# Shaping a minibinder against epoxyqueuosine reductase

A glutamate stood out at this site on the epoxyqueuosine reductase of Anaerosporobacter sp., since the starting 72-residue minibinder wrapped a short stretch of chain around it. The structures and binding effects described here may look plausible, but all were computed and none was measured.

Target (possibly a single domain): MLEHDIAIAFQNYPDILYGYTDLAYSEFGKEYASALVFAIPYNKRFTLHNYSEMAFEEAIVQAREIVNSLQNELETILINHTVKYCIPPTAQKDEESLIAPFSFKYAAIKAGLGWIGKNNVLITEQYGPQQRLGAILIDYVFKEYGISKSSQCPEECNGCVDICPYHAVKGLQWHPEIKREEMIDYQLCNRQRSKFIEKHGRKSSCGLCMLMCP

Starting binder: SEEELIMDIYPRMRDSMVMLLLAYRGLPAENLTDEELDDAFDNMTPEEFEAVGRRIVDIYSKYFGPDGRRRQ

Co-folded model of the target and the binder:
Amino acid sequence: MLEHDIAIAFQNYPDILYGYTDLAYSEFGKEYASALVFAIPYNKRFTLHNYSEMAFEEAIVQAREIVNSLQNELETILINHTVKYCIPPTAQKDEESLIAPFSFKYAAIKAGLGWIGKNNVLITEQYGPQQRLGAILIDYVFKEYGISKSSQCPEECNGCVDICPYHAVKGLQWHPEIKREEMIDYQLCNRQRSKFIEKHGRKSSCGLCMLMCP
Amino acid sequence: SEEELIMDIYPRMRDSMVMLLLAYRGLPAENLTDEELDDAFDNMTPEEFEAVGRRIVDIYSKYFGPDGRRRQ
Repeated sequence: MLEHDIAIAFQNYPDILYGYTDLAYSEFGKEYASALVFAIPYNKRFTLHNYSEMAFEEAIVQAREIVNSLQNELETILINHTVKYCIPPTAQKDEESLIAPFSFKYAAIKAGLGWIGKNNVLITEQYGPQQRLGAILIDYVFKEYGISKSSQCPEECNGCVDICPYHAVKGLQWHPEIKREEMIDYQLCNRQRSKFIEKHGRKSSCGLCMLMCP
Repeated sequence: SEEELIMDIYPRMRDSMVMLLLAYRGLPAENLTDEELDDAFDNMTPEEFEAVGRRIVDIYSKYFGPDGRRRQ
């Protein structure tokens, strides 16, 4: 019944990928049995021919708006089923922490949506790197959970490493014990993009490591 | 054409091209001053943006064809 109503909600968003994982691997598993994870593709597939910093920023904003709308619909369903849930906060809490309590990317792997590339983003068969993630933690045991696949970037693929103007992408393959800082110097990337605030009124939007990812 | 693409990408990704130019000059990102950034932002020459643009296209072309589809 709950799974059916969730599936109906996603019928209104046929391009969105979704799946379930148990949370036995997570501290959140003490309170929530599962996560529903979903991947929302950008409003266009970016190529070198159509990419711009402005268009990428607009795509991110639009994807976040879709996440919010979908979460509201899913909350209504969960409330109607009297199911305890939590919408986890995103990574952008404050500068000192920079680490979100819940890993959307690892949950996406466990939910069977894809794998984590050398650029530390989710890669899906359907959209490559070009999506945003959302998740809801749900205290409910679903009938079927996703199946993680043993996929990773080809060893010879280094487009994201080669293009990064900050040398922030280090070229390592993801694995469950790797720390974000070992793969990407996020603080460096964030600081350099922030230097453009005086020129634009906001941080520079850089999607090069996505753009160079097949 | 590839030359047309190179000339077209600058206005679309200026921030990124400025940062790539500074990297190619050997200026490490962690130590970059505001003056170095402003100089590159304001004073990138046609020769410099063409060189940076060619590098971008060269990297992209390893993985994508002229139409932007992934190479098999």

Each variant was built on the incumbent, the best design so far, and compared with it. All substitutions were in the binder.

## The Leu48 loop and Glu53

With p.Arg12Lys/p.Asp15Glu/p.Arg70Glu, the modelled interaction stayed about the same. Lys12 lost arginine's hydrogen bonds to the backbone of target Leu48 and Tyr51 but kept the main-chain bond to Glu53. Glu15 gave up a hydrogen bond to target His200, and Glu70 still rested on Pro214.

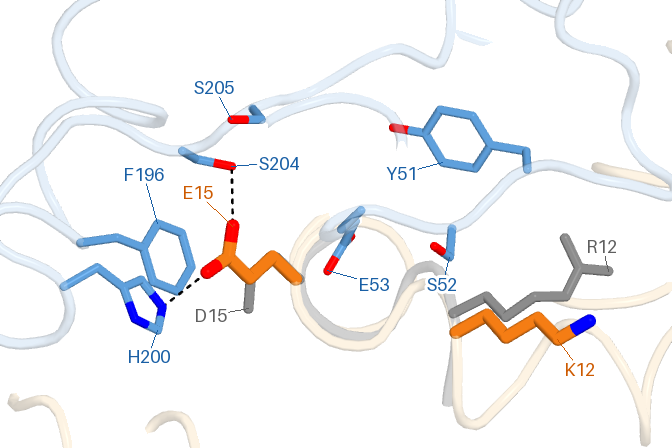
p.Asp15Glu and p.Arg12Lys near target Tyr51, Glu53 and His200, with old side chains gray, new ones orange and target residues blue. In every panel, a dashed line is a polar contact in that particular model; some don't hold up in repeat predictions, and the text doesn't count them.

The substitution p.Met13Leu weakened the modelled interaction. Methionine had lain against target Tyr51 and Glu53, whereas leucine touched Tyr51 and Leu208. An unbranched, flexible chain may fit this spot better.

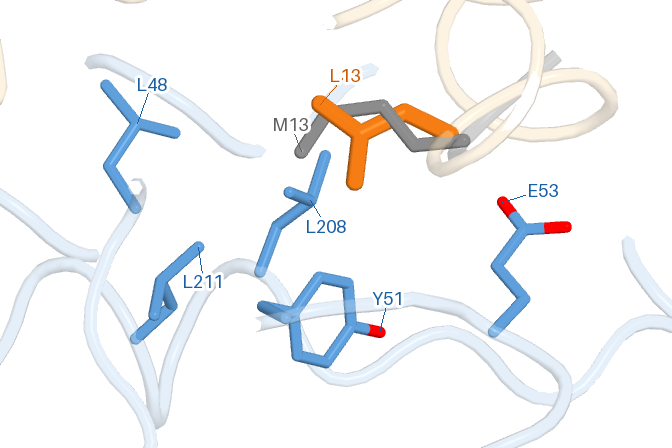
p.Met13Leu among target Tyr51, Glu53 and Leu208.

For p.Ile9Val/p.Arg12Lys/p.Tyr63Glu, the modelled interaction got weaker. The shorter Val9 no longer reached target Leu48, and Lys12 bonded to the His49 backbone instead of Leu48 and Tyr51. Glu63 kept target Pro214 but lost tyrosine's packing and hydrogen bonds around Cys157 to Gly159. Lys12 had been tolerated earlier, so I suspect the other substitutions.

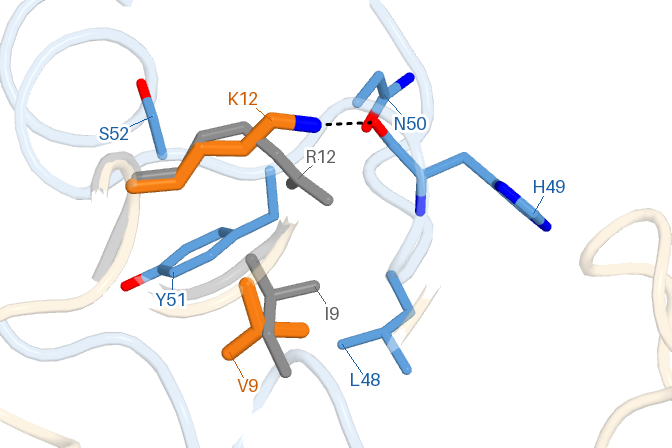
p.Arg12Lys and p.Ile9Val beside target Leu48, His49 and Tyr51.

After p.Leu5Tyr, the modelled interaction was weaker. Both side chains sat against target Leu48 and His49, so the local contacts offered no explanation.

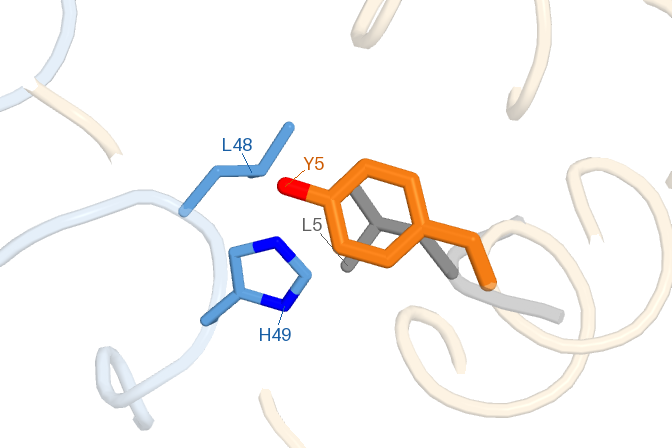
p.Leu5Tyr next to target Leu48 and His49.

## The fourth helix and the Phe196 face

The modelled interaction hardly moved with p.Pro46Leu. Neither residue, in the binder's fourth helix, made lasting contact with the target.

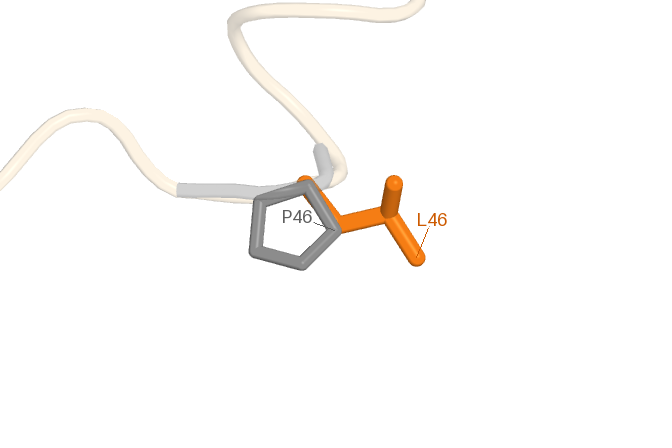
p.Pro46Leu, with no target residue near enough to draw.

Combining p.Met19Trp/p.Arg55Ala/p.Phe64Val left the modelled interaction about level. Trp19 covered the same target residues as methionine (Pro165, Tyr166, Gln192 and Phe196), suggesting room for a large ring. Position 55 had no steady partner before or after. Val64 lost target Cys213 but retained Met212 and Pro214.

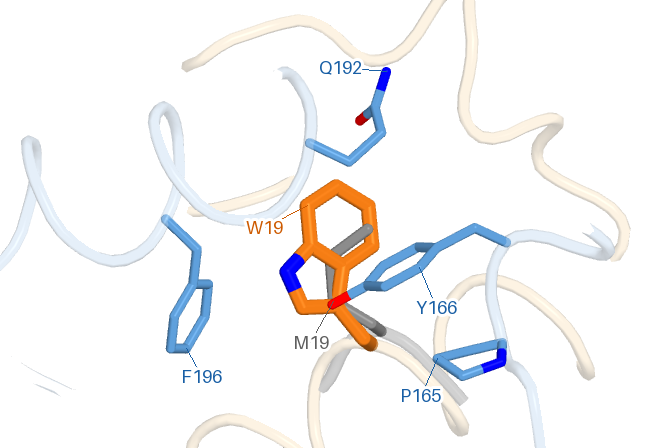
p.Met19Trp against target Pro165, Tyr166, Gln192 and Phe196.

## Target residues Tyr51 and Lys199

Under p.Arg12Asn, the modelled interaction weakened. Asparagine kept target Ser52 and Glu53 but lost the backbone bonds to Leu48 and Tyr51. Lysine had lost those too in the first variant without an overall cost, so a long or positive side chain may matter more than those particular bonds.

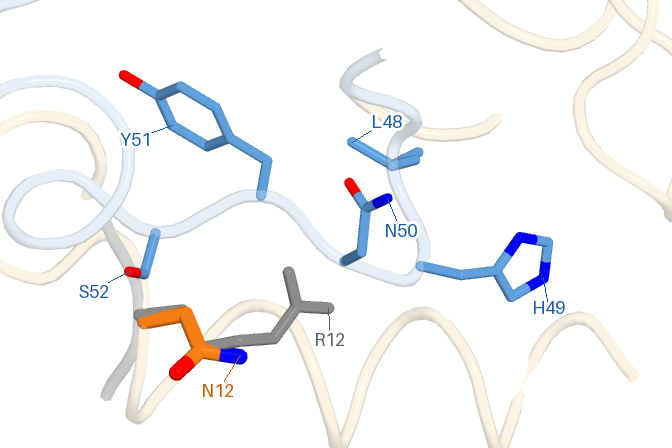
p.Arg12Asn along target Leu48 to Ser52.

Introducing p.Phe41Trp made no real difference to the modelled interaction. The larger ring kept target Phe196 and Lys199 and also reached His200, apparently to little benefit.

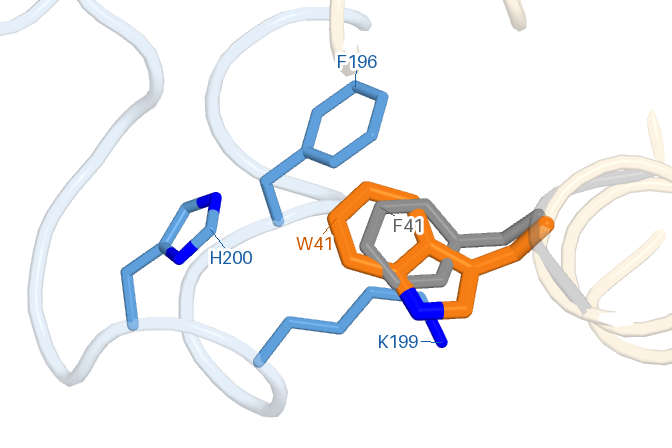
p.Phe41Trp beside target Phe196, Lys199 and His200.

The variant p.Leu5Trp/p.Leu37Glu/p.Arg70Asp gave a weaker modelled interaction. Trp5 still touched target Leu48 and His49, and Asp70 added a salt bridge to Arg45. Leu37 had nestled among target Lys195, Phe196 and Lys199, but glutamate only grazed Lys195. That lost packing was a plausible cause, although an aromatic at position 5 had already fared poorly alone.

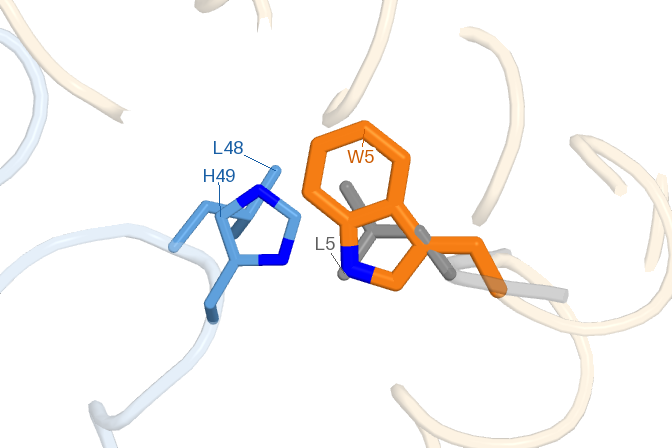
p.Leu5Trp next to target Leu48 and His49.

With p.Met19Trp/p.Phe41Tyr/p.Ile59Met, the modelled interaction was essentially unchanged. Trp19 additionally reached target Lys195, Tyr41 kept phenylalanine's partners, and Met59 lost Met212 while staying on Asp162 and Ile163. The starting design remained the incumbent.

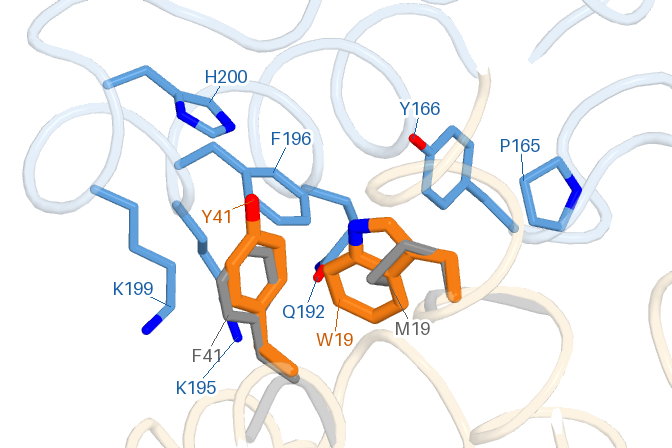
p.Met19Trp and p.Phe41Tyr around target Tyr166, Phe196 and Lys199.

## Around Gln192 and Ile163

The loop substitution p.Pro28Asn made the modelled interaction stronger and was carried forward. Proline had no steady contact and asparagine merely brushed target Gln192, so direct contact explained little. Removing proline's backbone constraint may have let the loop resettle: neighbouring binder Glu30 now engaged target Arg191 and Gln192. Farther away, binder Asp15 gained a salt bridge to target Arg202 and Met13 shifted toward Leu48.

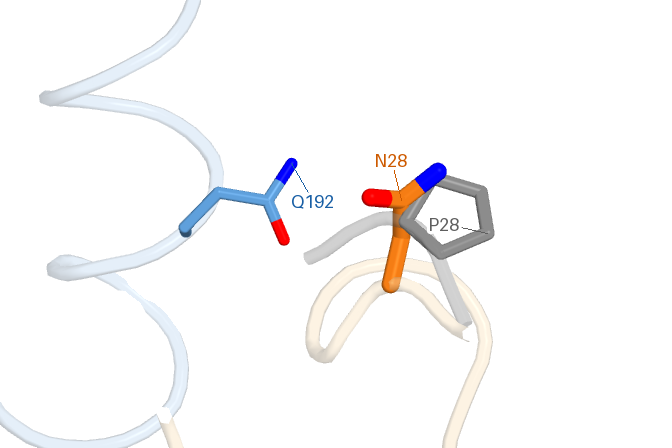
p.Pro28Asn near target Gln192, with the old binder laid onto the new pose.

Against this new incumbent, p.Ile59Thr left the modelled interaction much as it was. Threonine lost target Asp162 but kept Gly159, Ile163 and Met212, suggesting that a small polar residue could serve here.

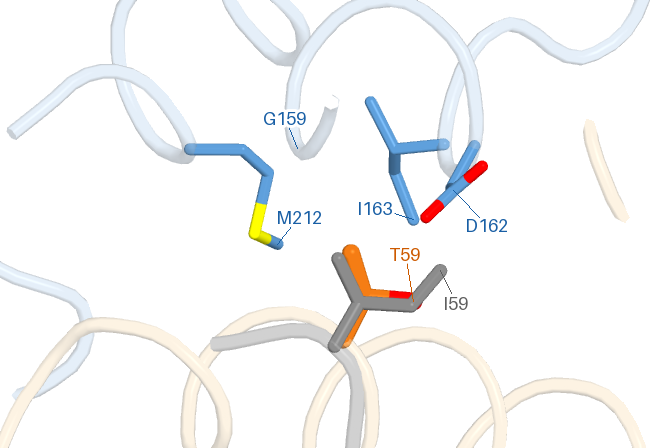
p.Ile59Thr among target Gly159, Asp162, Ile163 and Met212.

The modelled interaction got far weaker with p.Met13Trp/p.Ile56Trp/p.Tyr60Val. Trp13 added target Leu208 and Leu211, while Trp56 lost Met212. Val60 still touched target Leu48 but lost tyrosine's hydrogen bond to that backbone and its packing on Thr47 and Met212. Crowding and the missing tyrosine could both have contributed.

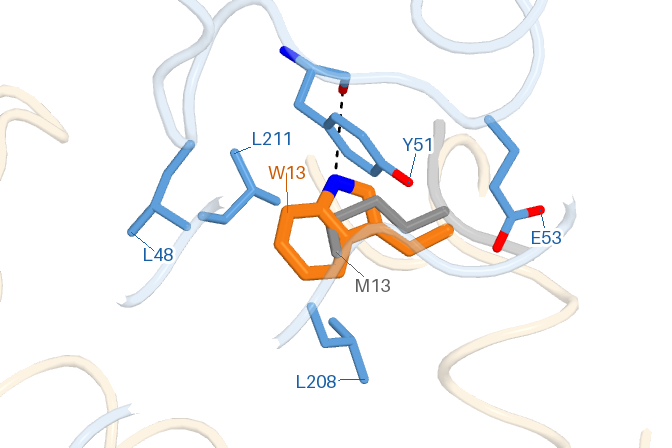
p.Met13Trp among target Leu48, Tyr51, Leu208 and Leu211.

For p.Met19Ile/p.Ile56Phe/p.Ile59His, the result was a much weaker modelled interaction. Ile19 no longer reached target Ser205 and Cys206. Phe56 added target Ile163 and Leu208, and His59 hydrogen-bonded to the Gly159 backbone. Those new contacts may have come with a strained fit, but no substitution could be singled out.

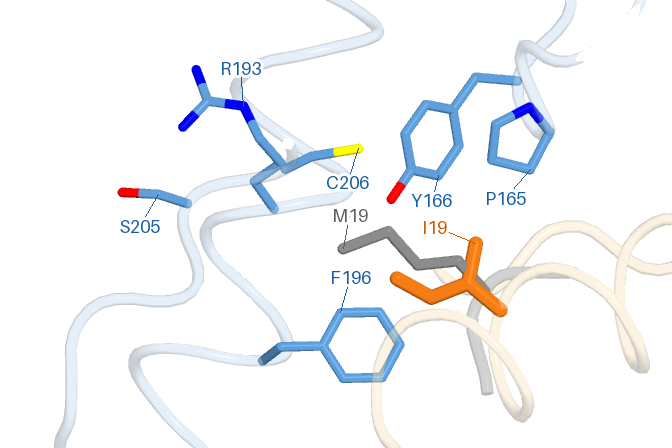
p.Met19Ile near target Pro165, Phe196, Ser205 and Cys206.

## From Arg191 to Lys199, and the Pro214 patch

Little changed in the modelled interaction with p.Glu30Gln. The neutral amide gave up a salt bridge to target Arg191 and the bonds to Gln192, and bonded to the Arg191 backbone instead. The charge therefore seemed dispensable.

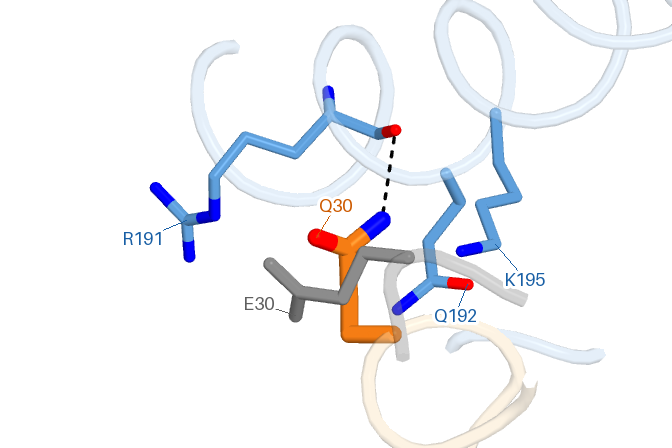
p.Glu30Gln beside target Arg191 and Gln192.

With p.Leu5Gln/p.Asp34Tyr/p.Lys62Trp, the modelled interaction came out weaker. Gln5 lost target His49 and scarcely reached Leu48. Tyr34 added target Phe196 to aspartate's contact with Lys199, and Trp62 lost lysine's faint contact with Asp162. Poorer hydrophobic cover of Leu48 was one possible reason.

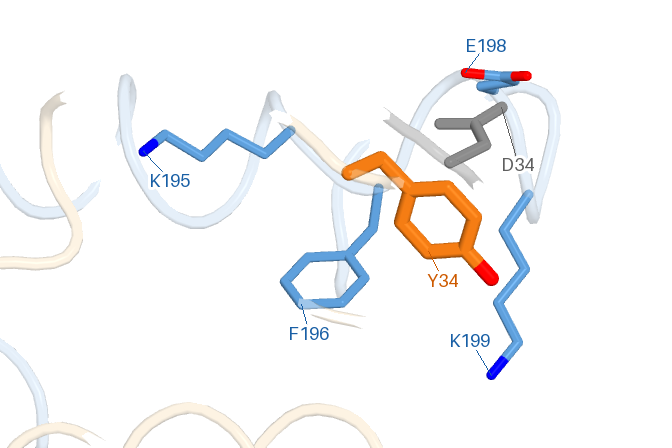
p.Asp34Tyr near target Phe196 and Lys199.

The combination p.Ser16Asn/p.Ile59Ser/p.Tyr63Trp strengthened the modelled interaction and became the incumbent. Asn16 traded serine's side-chain hydrogen bond to target Glu53 for packing, keeping its backbone bond. Ser59 retained only target Met212. Trp63 lay on target Cys157, Gly159 and Pro214, without tyrosine's hydrogen bonds. A smaller residue at 59 may have made room for the broad ring one helical turn away, though the substitutions were never tested separately.

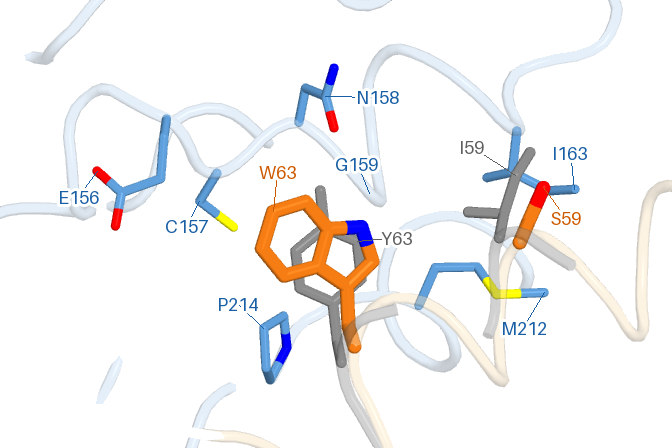
p.Tyr63Trp and p.Ile59Ser near target Cys157, Gly159, Met212 and Pro214.

On that background, p.Leu37Asp made the modelled interaction weaker. Aspartate formed a salt bridge with target Lys195 but gave up leucine's packing on Lys195, Phe196 and Lys199. As with glutamate earlier, charge apparently could not replace nonpolar contact with the ring and the lysines' hydrocarbon stems.

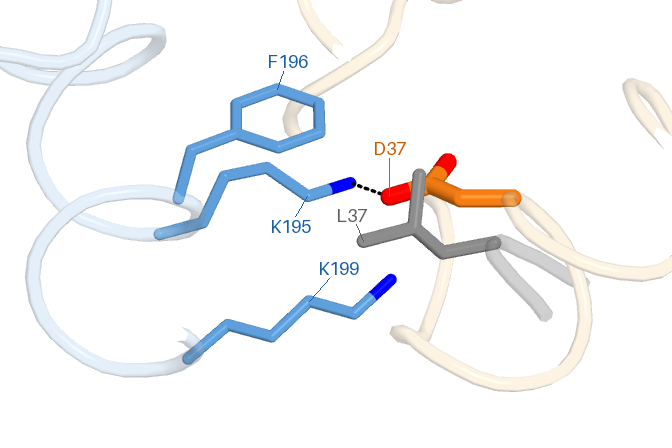
p.Leu37Asp among target Lys195, Phe196 and Lys199.

## The whole interface

The best design carried p.Ser16Asn/p.Pro28Asn/p.Ile59Ser/p.Tyr63Trp. Its modelled interaction was far stronger than the starting design's, and its interface was predicted with confidence.

Final binder: SEEELIMDIYPRMRDNMVMLLLAYRGLNAENLTDEELDDAFDNMTPEEFEAVGRRIVDSYSKWFGPDGRRRQ

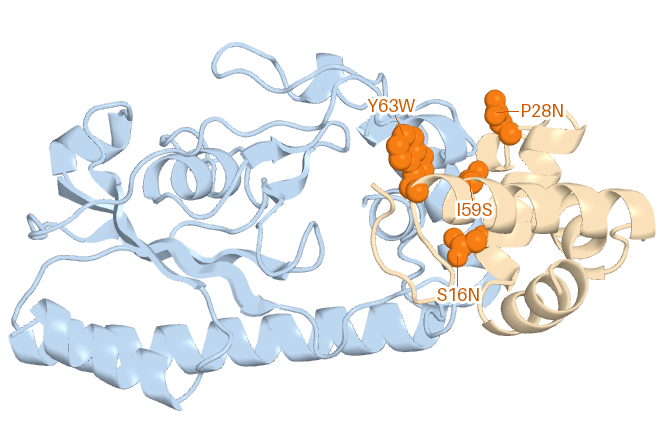
The final complex, with the target pale blue, the binder pale orange and side chains that differ from the start as orange spheres.

Along the target's Leu48 to Glu53 stretch, the predictions favored binder Leu5, Met13 and a long basic residue at 12, with backbone hydrogen bonds gripping Glu53. Ile9 and Tyr60 also covered target Leu48 and looked worth keeping, though they were only changed in combinations. Against target Phe196, the predictions favored leucine at 37 and accepted methionine or tryptophan at 19 and several aromatics at 41. They preferred asparagine to proline at 28, and favored Trp63 over the target's Cys157 and Pro214 patch when combined with Ser59 and Asn16.

The predictions argued against acids at 37, aromatics at 5, leucine at 13 and asparagine at 12. With less certainty, they also disfavored bulky rings at 56 and loss of the aromatic side chains at 60 and 63.